A single phenylalanine was the only aromatic residue at this site on the tail terminator, a protein from Alphaproteobacteria. It sat on a β-strand, in a surface that mixed small hydrophobic side chains with many acidic ones and was bordered by proline-containing loops.

The target sequence: MPSTRERVLQAVADLLKTALPQAAHSRNEVKPQIIPAGGFVNVDDGDPGEPEVTLNPTTYIFSHEIPVEVAANGTRSLSAEARLDAMLQAIGTAVAADRTLGGLCDYLLVSAATTEPLTAEGAPVSRAALIGITAVYGTPDPLN

The starting design, a 74-residue minibinder that met the site with two helices: DSSSSSSSFAAAWYALELAYQKLRADYRDFRREARRRRRRGERDDRRDRRIERAYKKAFLKLFKARYQLYYKNQ

Computed backbone of the complex, before any changes:
Amino acid sequence: MPSTRERVLQAVADLLKTALPQAAHSRNEVKPQIIPAGGFVNVDDGDPGEPEVTLNPTTYIFSHEIPVEVAANGTRSLSAEARLDAMLQAIGTAVAADRTLGGLCDYLLVSAATTEPLTAEGAPVSRAALIGITAVYGTPDPLN
Amino acid sequence: DSSSSSSSFAAAWYALELAYQKLRADYRDFRREARRRRRRGERDDRRDRRIERAYKKAFLKLFKARYQLYYKNQ
């Protein structure tokens, strides 16, 4: 059985896949990429950080920011900005609908998006965003 | 570097990978130090948000560089 950290990461990735079924989804992707017509989503494991410890019973509480890269192409009918915005809205709606990942975490928080145009000679007009999904979760064992 | 003689693409890719790894490490260190400052009662939320945004911009510029590398090699 995967650790709590890994189960949280998998559940966040699954939540994003459900929210954006037309996008290509990856995890810890660092290779050069095209952006498919349905968009691109990459979940980085991030850093769980140092836990807070509570007692009675002993519980390690993590505030784990999970970086998520999101990218979209423009089309003839919709700009890259509009398509990226739609992807971000879908993510926000999905998190709002399941803030506990079915009970795996205490709650999810979503950061504001930082955005950047993607420009390259010979490339489609595109735009990318970086958001952080922070999962707050406790475990009796920080390695499980 | 002579290992990149197989393609200039491979050398550029490797340089981006190293830049990404360093940026991840620097951001991790910033986040950990920010948490320690908060625990010590020394938080400065405006400064930390500004630095955080700068890191996120840097991550996106590396994403853009990976995107550009793909098209340069086409």
């Amino acid at each position: 059985m995967p650790s709590t950290r890994e189960r949280v990461l998998q559940a966040v990735a699954d939540l994003l896949k459900t929210a954006l079924p037309q996008a290509a989804h990856s995890r810890n992707e660092v290779k050069p990429q095209i952006i498919p017509a349905g968009g691109f989503v990459n979940v980085d494991d991030g850093d769980p950080g140092e836990p807070e410890v509570t007692l009675n019973p002993t519980t390690y509480i993590f505030s784990h920011e999970i970086p998520v890269e999101v990218a979209a192409n423009g089309t003839r009918s919709l700009s890259a900005e509009a398509r990226l915005d739609a992807m971000l809205q879908a993510i926000g709606t999905a998190v709002a609908a399941d803030r506990t990942l079915g009970g795996l975490c205490d709650y999810l928080l979503v950061s504001a998006a930082t955005t950047e145009p993607l420009t390259a000679e010979g490339a489609p007009v595109s735009r990318a965003a970086l958001i952080g999904i922070t999962a707050v979760y406790g475990t009796p064992d920080p390695l499980n | 570097d002579s290992s990149s003689s197989s393609s200039s693409f491979a050398a550029a890719w490797y340089a981006l990978e190293l830049a990404y790894q360093k940026l991840r490490a620097d951001y991790r260190d910033f986040r950990r130090e920010a948490r320690r400052r908060r625990r010590r009662g020394e938080r400065d939320d405006r400064r930390d948000r500004r630095i955080e945004r700068a890191y996120k911009k840097a991550f996106l510029k590396l994403f853009k560089a990976r995107y550009q590398l793909y098209y340069k090699n086409q």

Every structure and outcome here came from computational prediction, and no binding was measured. Each trial mutated the best design so far and was compared with it.

## Trial 1: Arg31

With p.Arg31Ala, predicted affinity decreased. In the binder's first helix, Arg31 had rested against target Glu65 and formed a salt bridge with it. Alanine, short and uncharged, made no lasting contact, which suggested that reaching this glutamate was worthwhile. The mutation was dropped.

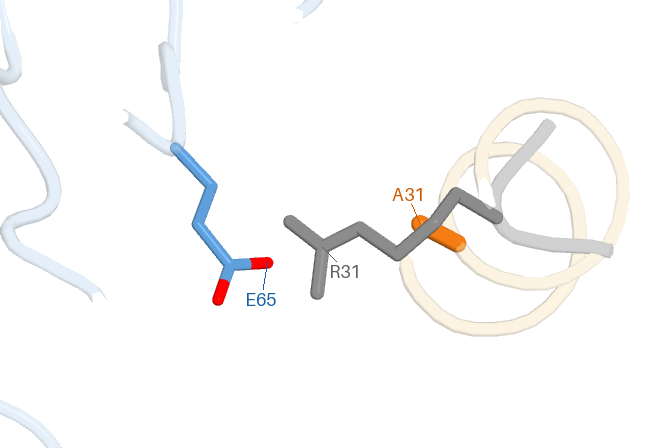
The p.Arg31Ala mutation beside Glu65, with the old side chain in gray, the new one in orange and the target in blue. In every panel, a dashed line is a polar contact in that particular model; the description keeps to bonds found in a majority of the models.

## Trial 2: Trp13, Arg35 and Leu60

The combination of p.Trp13Glu, p.Arg35His and p.Leu60Asn was predicted to weaken binding. In the second helix, Leu60 had covered a strand patch made of target residues Thr114 to Glu116 and Ala128 to Leu130. Asparagine kept only a contact with Glu116 and a hydrogen bond to the Thr114 backbone.

In the first helix, Glu13 still touched target Pro32 but lost the tryptophan's contact with target Lys31, and His35 gave up a hydrogen bond to the target's Ser63 backbone. Lost hydrophobic cover was a plausible cause, though no single mutation could be blamed. None was kept.

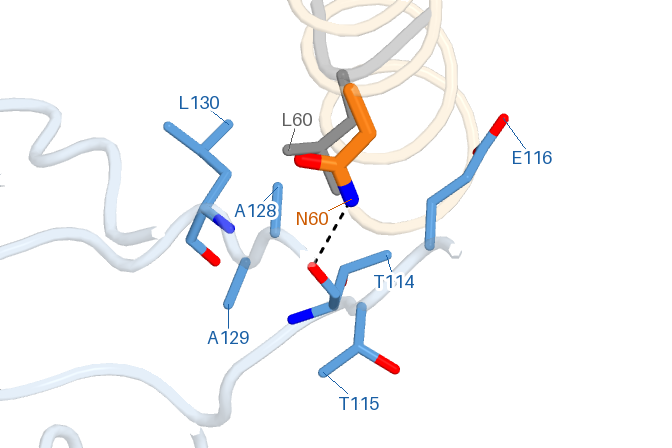
The p.Leu60Asn mutation with target Thr114 to Glu116 and Ala128 to Leu130.

## Trial 3: Tyr20

The modelled interface improved greatly with p.Tyr20Arg. This first-helix tyrosine had leaned on target Val30 and hydrogen-bonded to target Asp44. Arginine gave up the valine contact and formed a salt bridge with the aspartate, probably a better match for its negative charge.

Nearby, binder Trp13 gained a hydrogen bond to the Val30 backbone and binder Glu17 settled against that valine. Although binder Arg32 and Arg39 lost salt bridges to target Asp47 and Glu50, this became the best design so far.

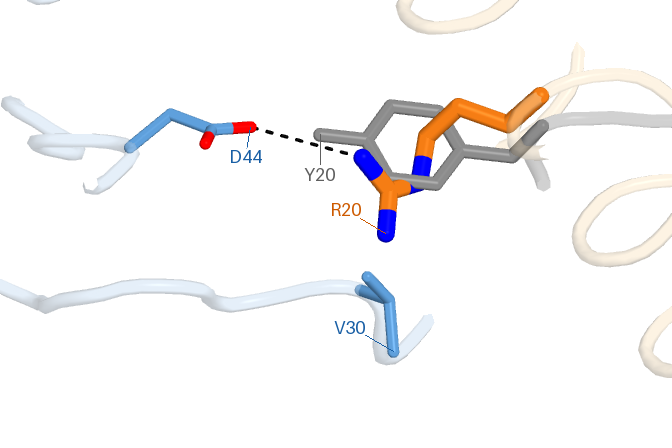
The p.Tyr20Arg mutation with target Val30 and Asp44.

## Trial 4: Arg31, Phe63 and Tyr70

Together, p.Arg31Lys, p.Phe63Leu and p.Tyr70Gln were predicted to impair binding severely. The binder's new lysine preserved the salt bridge to target Glu65, but the second helix lost more. Phe63 had nestled among target Phe40, Glu69, Ala71, Leu118 and Ala128, whereas leucine reached only Glu69. Gln70 held on to target Pro32 and Ile34 but not Gln33. The underfilled space at position 63 was a likely contributor, though it was not tested alone, and the set was discarded.

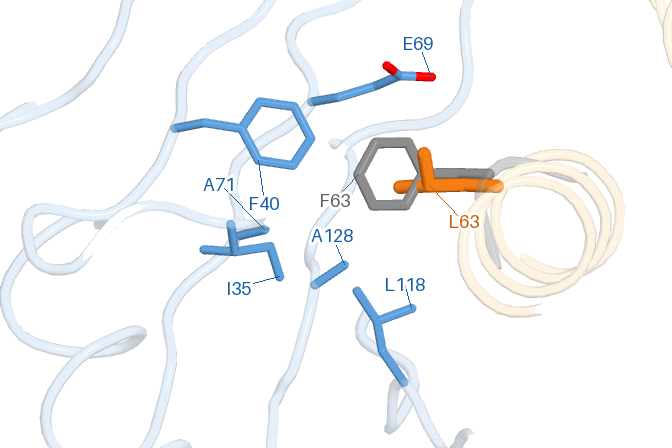
The p.Phe63Leu mutation among target Ile35, Phe40, Glu69, Ala71, Leu118 and Ala128.

## Trial 5: Arg35

The charge reversal p.Arg35Glu was predicted to be tolerated, with little net change. Arg35 had hydrogen-bonded to the backbone of target Glu50 and Pro51 and paired with target Glu52. Glutamate lost all of this and put like charges close together.

Neighbours may have compensated, since binder Arg32 regained its bridge to target Asp47 and binder Arg39 took up a hydrogen bond to the Glu50 backbone. With no clear benefit, Arg35 stayed.

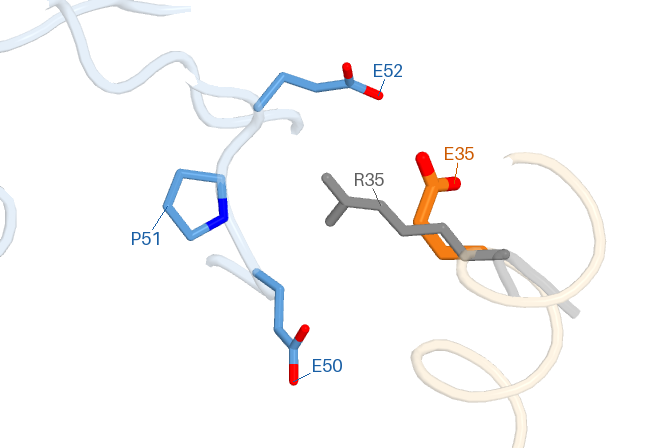
The p.Arg35Glu mutation with target Glu50, Pro51 and Glu52.

## Trial 6: Phe59

Predicted affinity decreased sharply with p.Phe59Asn. Both side chains touched target Leu130 from the second helix, but a small polar amide offers a leucine much less nonpolar surface than a ring does. Binder Lys56 also lost its salt bridge to target Glu65, so the ring may have helped position its neighbour. Phe59 was retained.

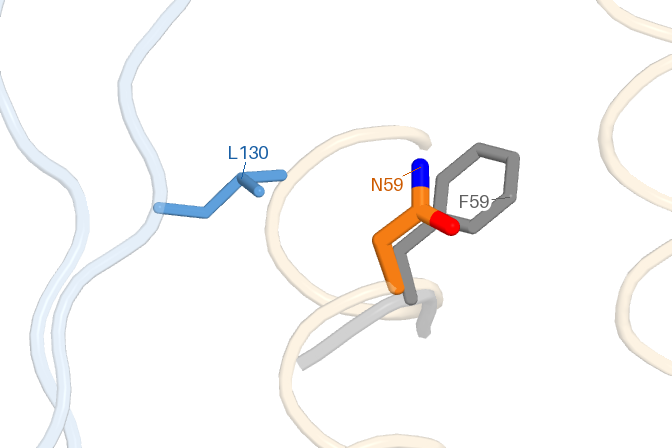
The p.Phe59Asn mutation next to target Leu130.

## Trial 7: Lys56

The p.Lys56Ile mutation was predicted to be highly damaging. This second-helix lysine had done two jobs, lying against target Leu130 while its charged tip paired with target Glu65. Isoleucine kept the leucine contact and added one with target Thr114, but could not form the salt bridge. Extra hydrophobic contact apparently did not pay for the missing charge, and the lysine stayed.

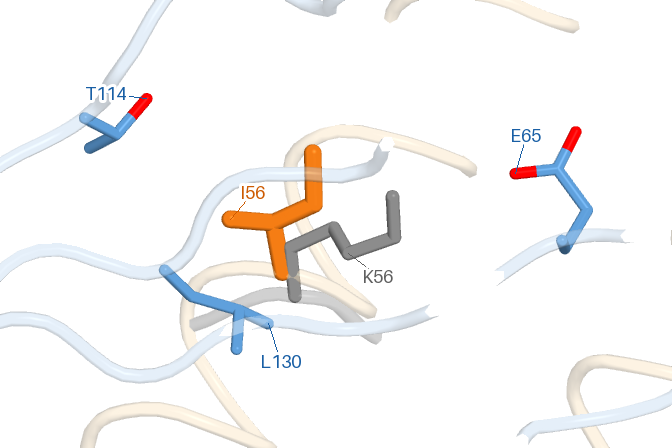
The p.Lys56Ile mutation with target Glu65, Thr114 and Leu130.

## Trial 8: Tyr70

Under p.Tyr70Leu, the modelled interface deteriorated. Near the end of the second helix, leucine touched the same target loop residues as tyrosine had: Pro32, Gln33 and Ile34. Its own partners therefore did not explain the result. A flat ring may have covered the loop better, and binder Trp13 and Glu17 also lost their contacts with target Val30. The mutation was set aside.

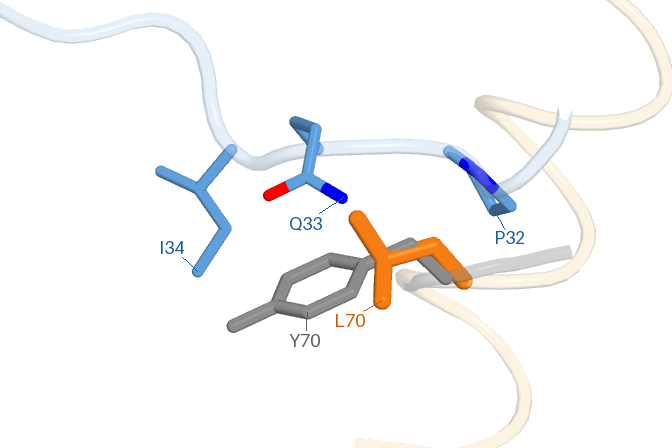
The p.Tyr70Leu mutation against target Pro32, Gln33 and Ile34.

## Trial 9: Arg20

Introducing p.Arg20Phe was predicted to weaken binding greatly. The salt bridge to target Asp44 vanished, and the ring only grazed target Val30 and Glu69. Phenylalanine had neither the arginine's charge nor the original tyrosine's hydroxyl, so this position seemed to need a polar partner for the aspartate, preferably a positive one. Arg20 remained.

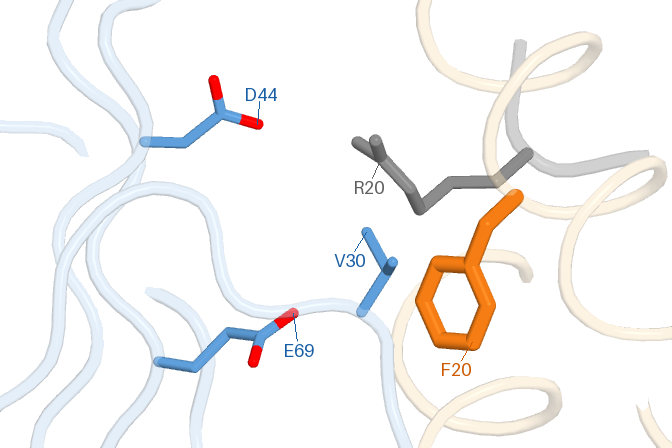
The p.Arg20Phe mutation with target Val30, Asp44 and Glu69.

## Trial 10: Arg66

A large decrease in predicted affinity followed p.Arg66Gln. From the second helix, Arg66 had stretched along target Val30, Lys31 and Pro32 and formed a salt bridge with target Glu69. The shorter, neutral glutamine touched only Pro32.

Binder Arg20 switched to Glu69 and abandoned target Asp44. The site appeared to need a separate positive partner for each acid, and the mutation was not kept.

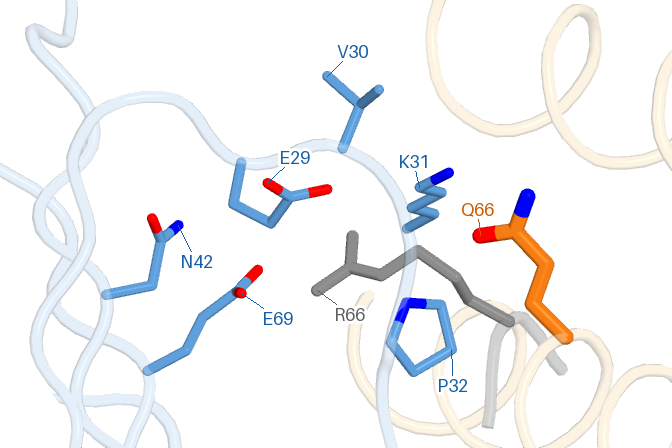
The p.Arg66Gln mutation with target Glu29 to Pro32, Asn42 and Glu69.

## Trial 11: Lys64

The p.Lys64Met mutation was predicted to impair binding. In the second helix, Lys64 had lain against target Glu116 and Leu118, pairing with the glutamate and hydrogen-bonding to the target's Pro117 backbone. Methionine is similar in length but lacks the charged amine, and it kept only the Leu118 contact. The lost polar bonds probably accounted for the decline, so lysine was retained.

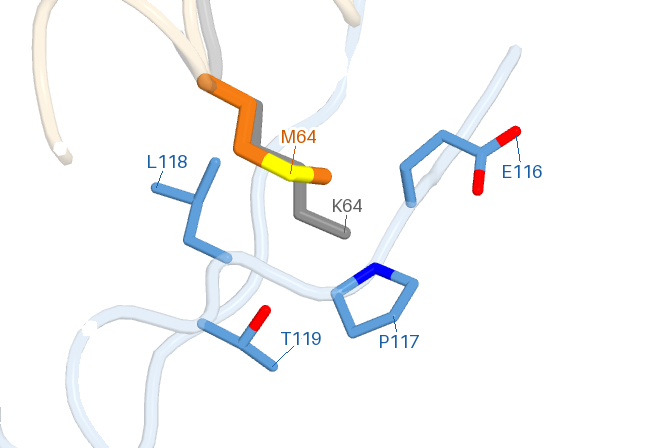
The p.Lys64Met mutation with target Glu116, Pro117, Leu118 and Thr119.

## Trial 12: Phe59

With p.Phe59Ile, the modelled interface deteriorated markedly. Isoleucine still touched target Leu130, yet binder Lys56 again lost its bridge to target Glu65, and binder Tyr27 lost its hydrogen bond to the same residue. Since polar and aliphatic replacements had both fared badly, the ring's size and shape seemed to matter beyond hydrophobicity alone. Phe59 stayed.

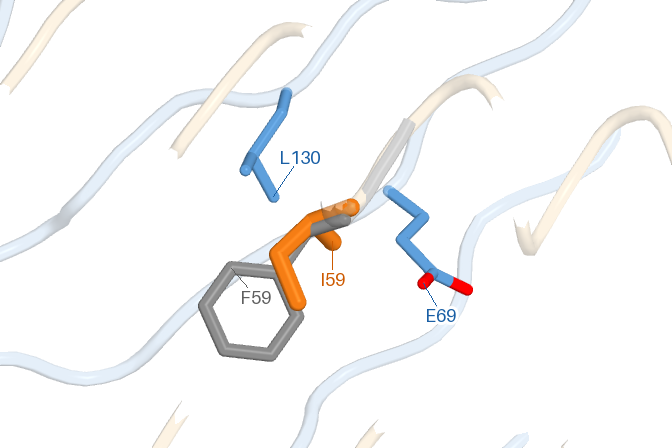
The p.Phe59Ile mutation with target Glu69 and Leu130.

## Trial 13: Phe63, Lys64 and Arg66

Combining p.Phe63Leu, p.Lys64Phe and p.Arg66Leu was predicted to be very damaging. The binder could no longer be placed reliably on the target, so the new contacts could not be read. The set had removed the ring beside target Phe40 along with the charges that paired with target Glu116 and Glu69. Their separate effects were unknown, and all were discarded.

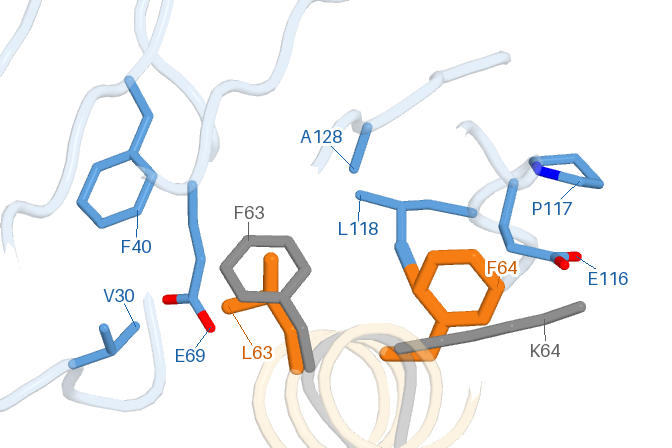
The p.Lys64Phe and p.Phe63Leu mutations with target Val30, Phe40, Glu69, Glu116 to Leu118 and Ala128.

## Trial 14: Tyr27, Arg35 and Lys57

Predicted affinity decreased steeply when p.Tyr27Met, p.Arg35Met and p.Lys57Arg were made together. Met27 lost the tyrosine's hydrogen bond to target Glu65, and Met35 merely brushed target Glu50 and Glu52. In the second helix, Arg57 kept the lysine's contact with target Thr114 and bridge to Glu116, but not its hydrogen bond to the Thr115 backbone.

Position 35 had already tolerated losing its bonds, which cast some suspicion on the other two mutations without settling the matter. None was carried forward.

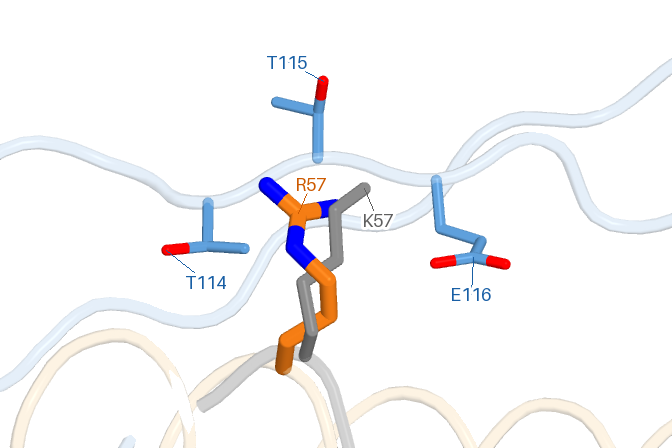
The p.Lys57Arg mutation with target Thr114, Thr115 and Glu116.

## Trial 15: Phe63

Although it added only a hydroxyl, p.Phe63Tyr was predicted to weaken binding substantially. Tyrosine still touched target Leu118 and Ala128 but lost Phe40, Glu69 and Ala71. The snug, largely nonpolar space probably could not accommodate the extra polar group, displacing the ring. Phenylalanine was kept.

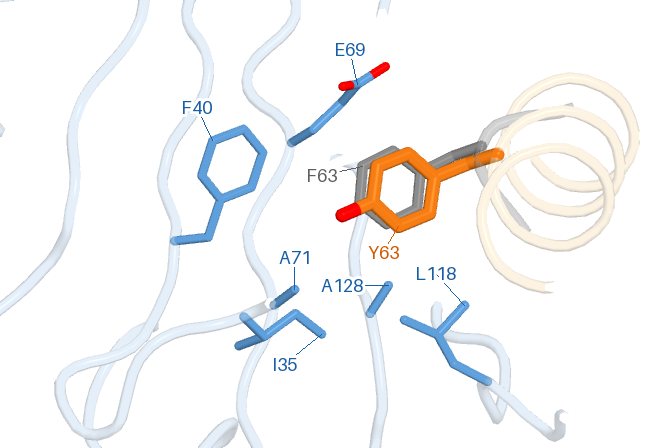
The p.Phe63Tyr mutation among target Ile35, Phe40, Glu69, Ala71, Leu118 and Ala128.

## Trial 16: Arg36

The p.Arg36Gln mutation left predicted affinity essentially unchanged. Neither side chain at this first-helix position made a persistent contact with the target. Even on an acidic surface, a positive charge without a partner appeared to add little. The best design so far stayed as it was.

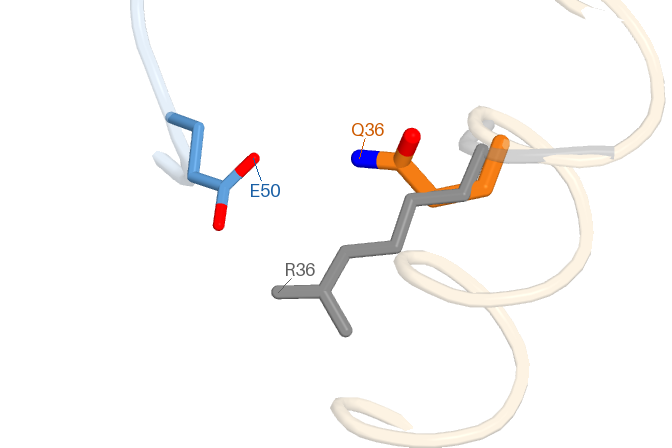
The p.Arg36Gln mutation with target Glu50.

## Trial 17: Phe9

The modelled interface deteriorated with p.Phe9Met. Early in the first helix, Phe9 had rested on target Pro32, and the more flexible methionine found no stable contact. Aromatic faces often stack well against proline rings, which may explain the preference. The mutation was dropped.

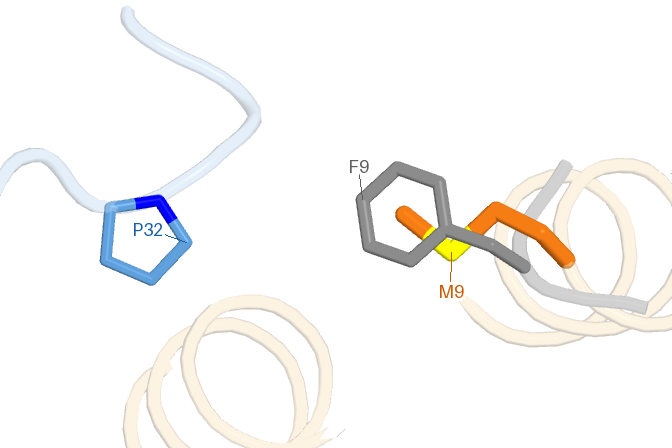
The p.Phe9Met mutation next to target Pro32.

## Trial 18: Arg24, Arg35 and Tyr67

The set of p.Arg24Lys, p.Arg35Lys and p.Tyr67Ile was predicted to strengthen binding. Both lysines preserved the arginines' salt bridges, Lys24 with target Asp44 and Lys35 with target Glu52. In the second helix, Ile67 kept the tyrosine's contacts with target Ile35 and Leu118 and added Gln33, while giving up Ala120, Ala123 and a hydrogen bond to Ser126.

Binder Phe63 traded target Leu118 for Val70, and binder Tyr71 gained target Ile34. The smaller side chain at 67 may have let these rings settle differently, but the gain could not be assigned to any one mutation. All three were kept.

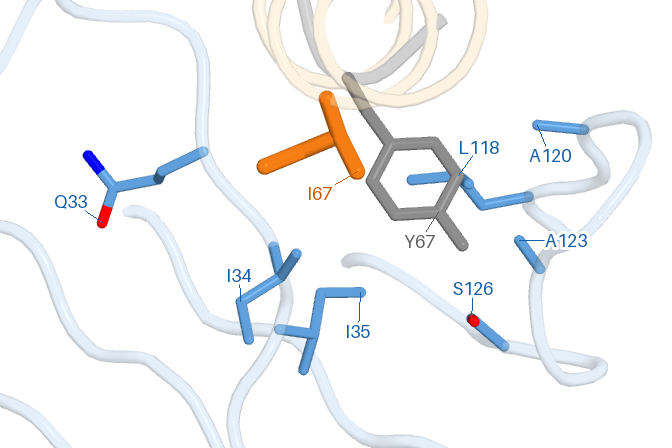
The p.Tyr67Ile mutation with target Gln33 to Ile35, Leu118, Ala120, Ala123 and Ser126.

## What the target wanted

The best design overall carried p.Tyr20Arg, p.Arg24Lys, p.Arg35Lys and p.Tyr67Ile. Its interface was modelled with confidence, and it was predicted to bind far better than the starting design.

Its sequence: DSSSSSSSFAAAWYALELARQKLKADYRDFRREAKRRRRRGERDDRRDRRIERAYKKAFLKLFKARIQLYYKNQ

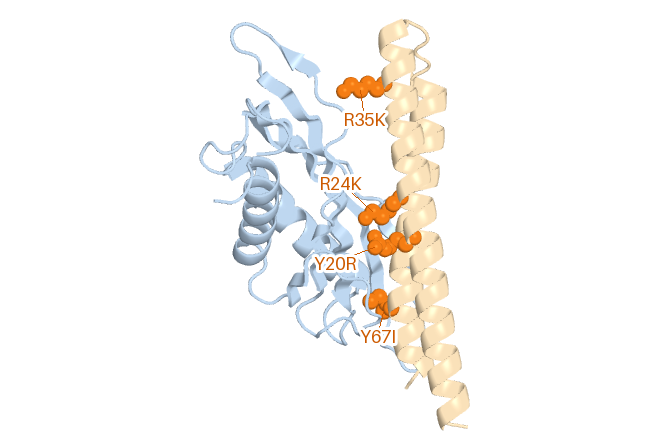
The whole final complex, with the target in pale blue, the binder in pale orange and the side chains that differ from the start as orange spheres.

The predictions favored a hydrophobic centre on the binder's second helix, with Phe63 beside target Phe40 and Phe59 against target Leu130. Leu60 covered the neighbouring strands, though it was never tested alone. Rings were also preferred at binder positions 9 and 70, against the target's Pro32 loop, while isoleucine served at 67.

Around that centre, they favored long, positive side chains with specific acidic partners on the target: Arg20 for Asp44, Arg31 and Lys56 for Glu65, Lys64 for Glu116 and Arg66 for Glu69. Binder positions 35 and 36 were more forgiving. The changes to avoid, by these predictions, were neutralizing those key charges, replacing the rings at 9, 59 or 70 with non-aromatic side chains, and adding a hydroxyl at 63.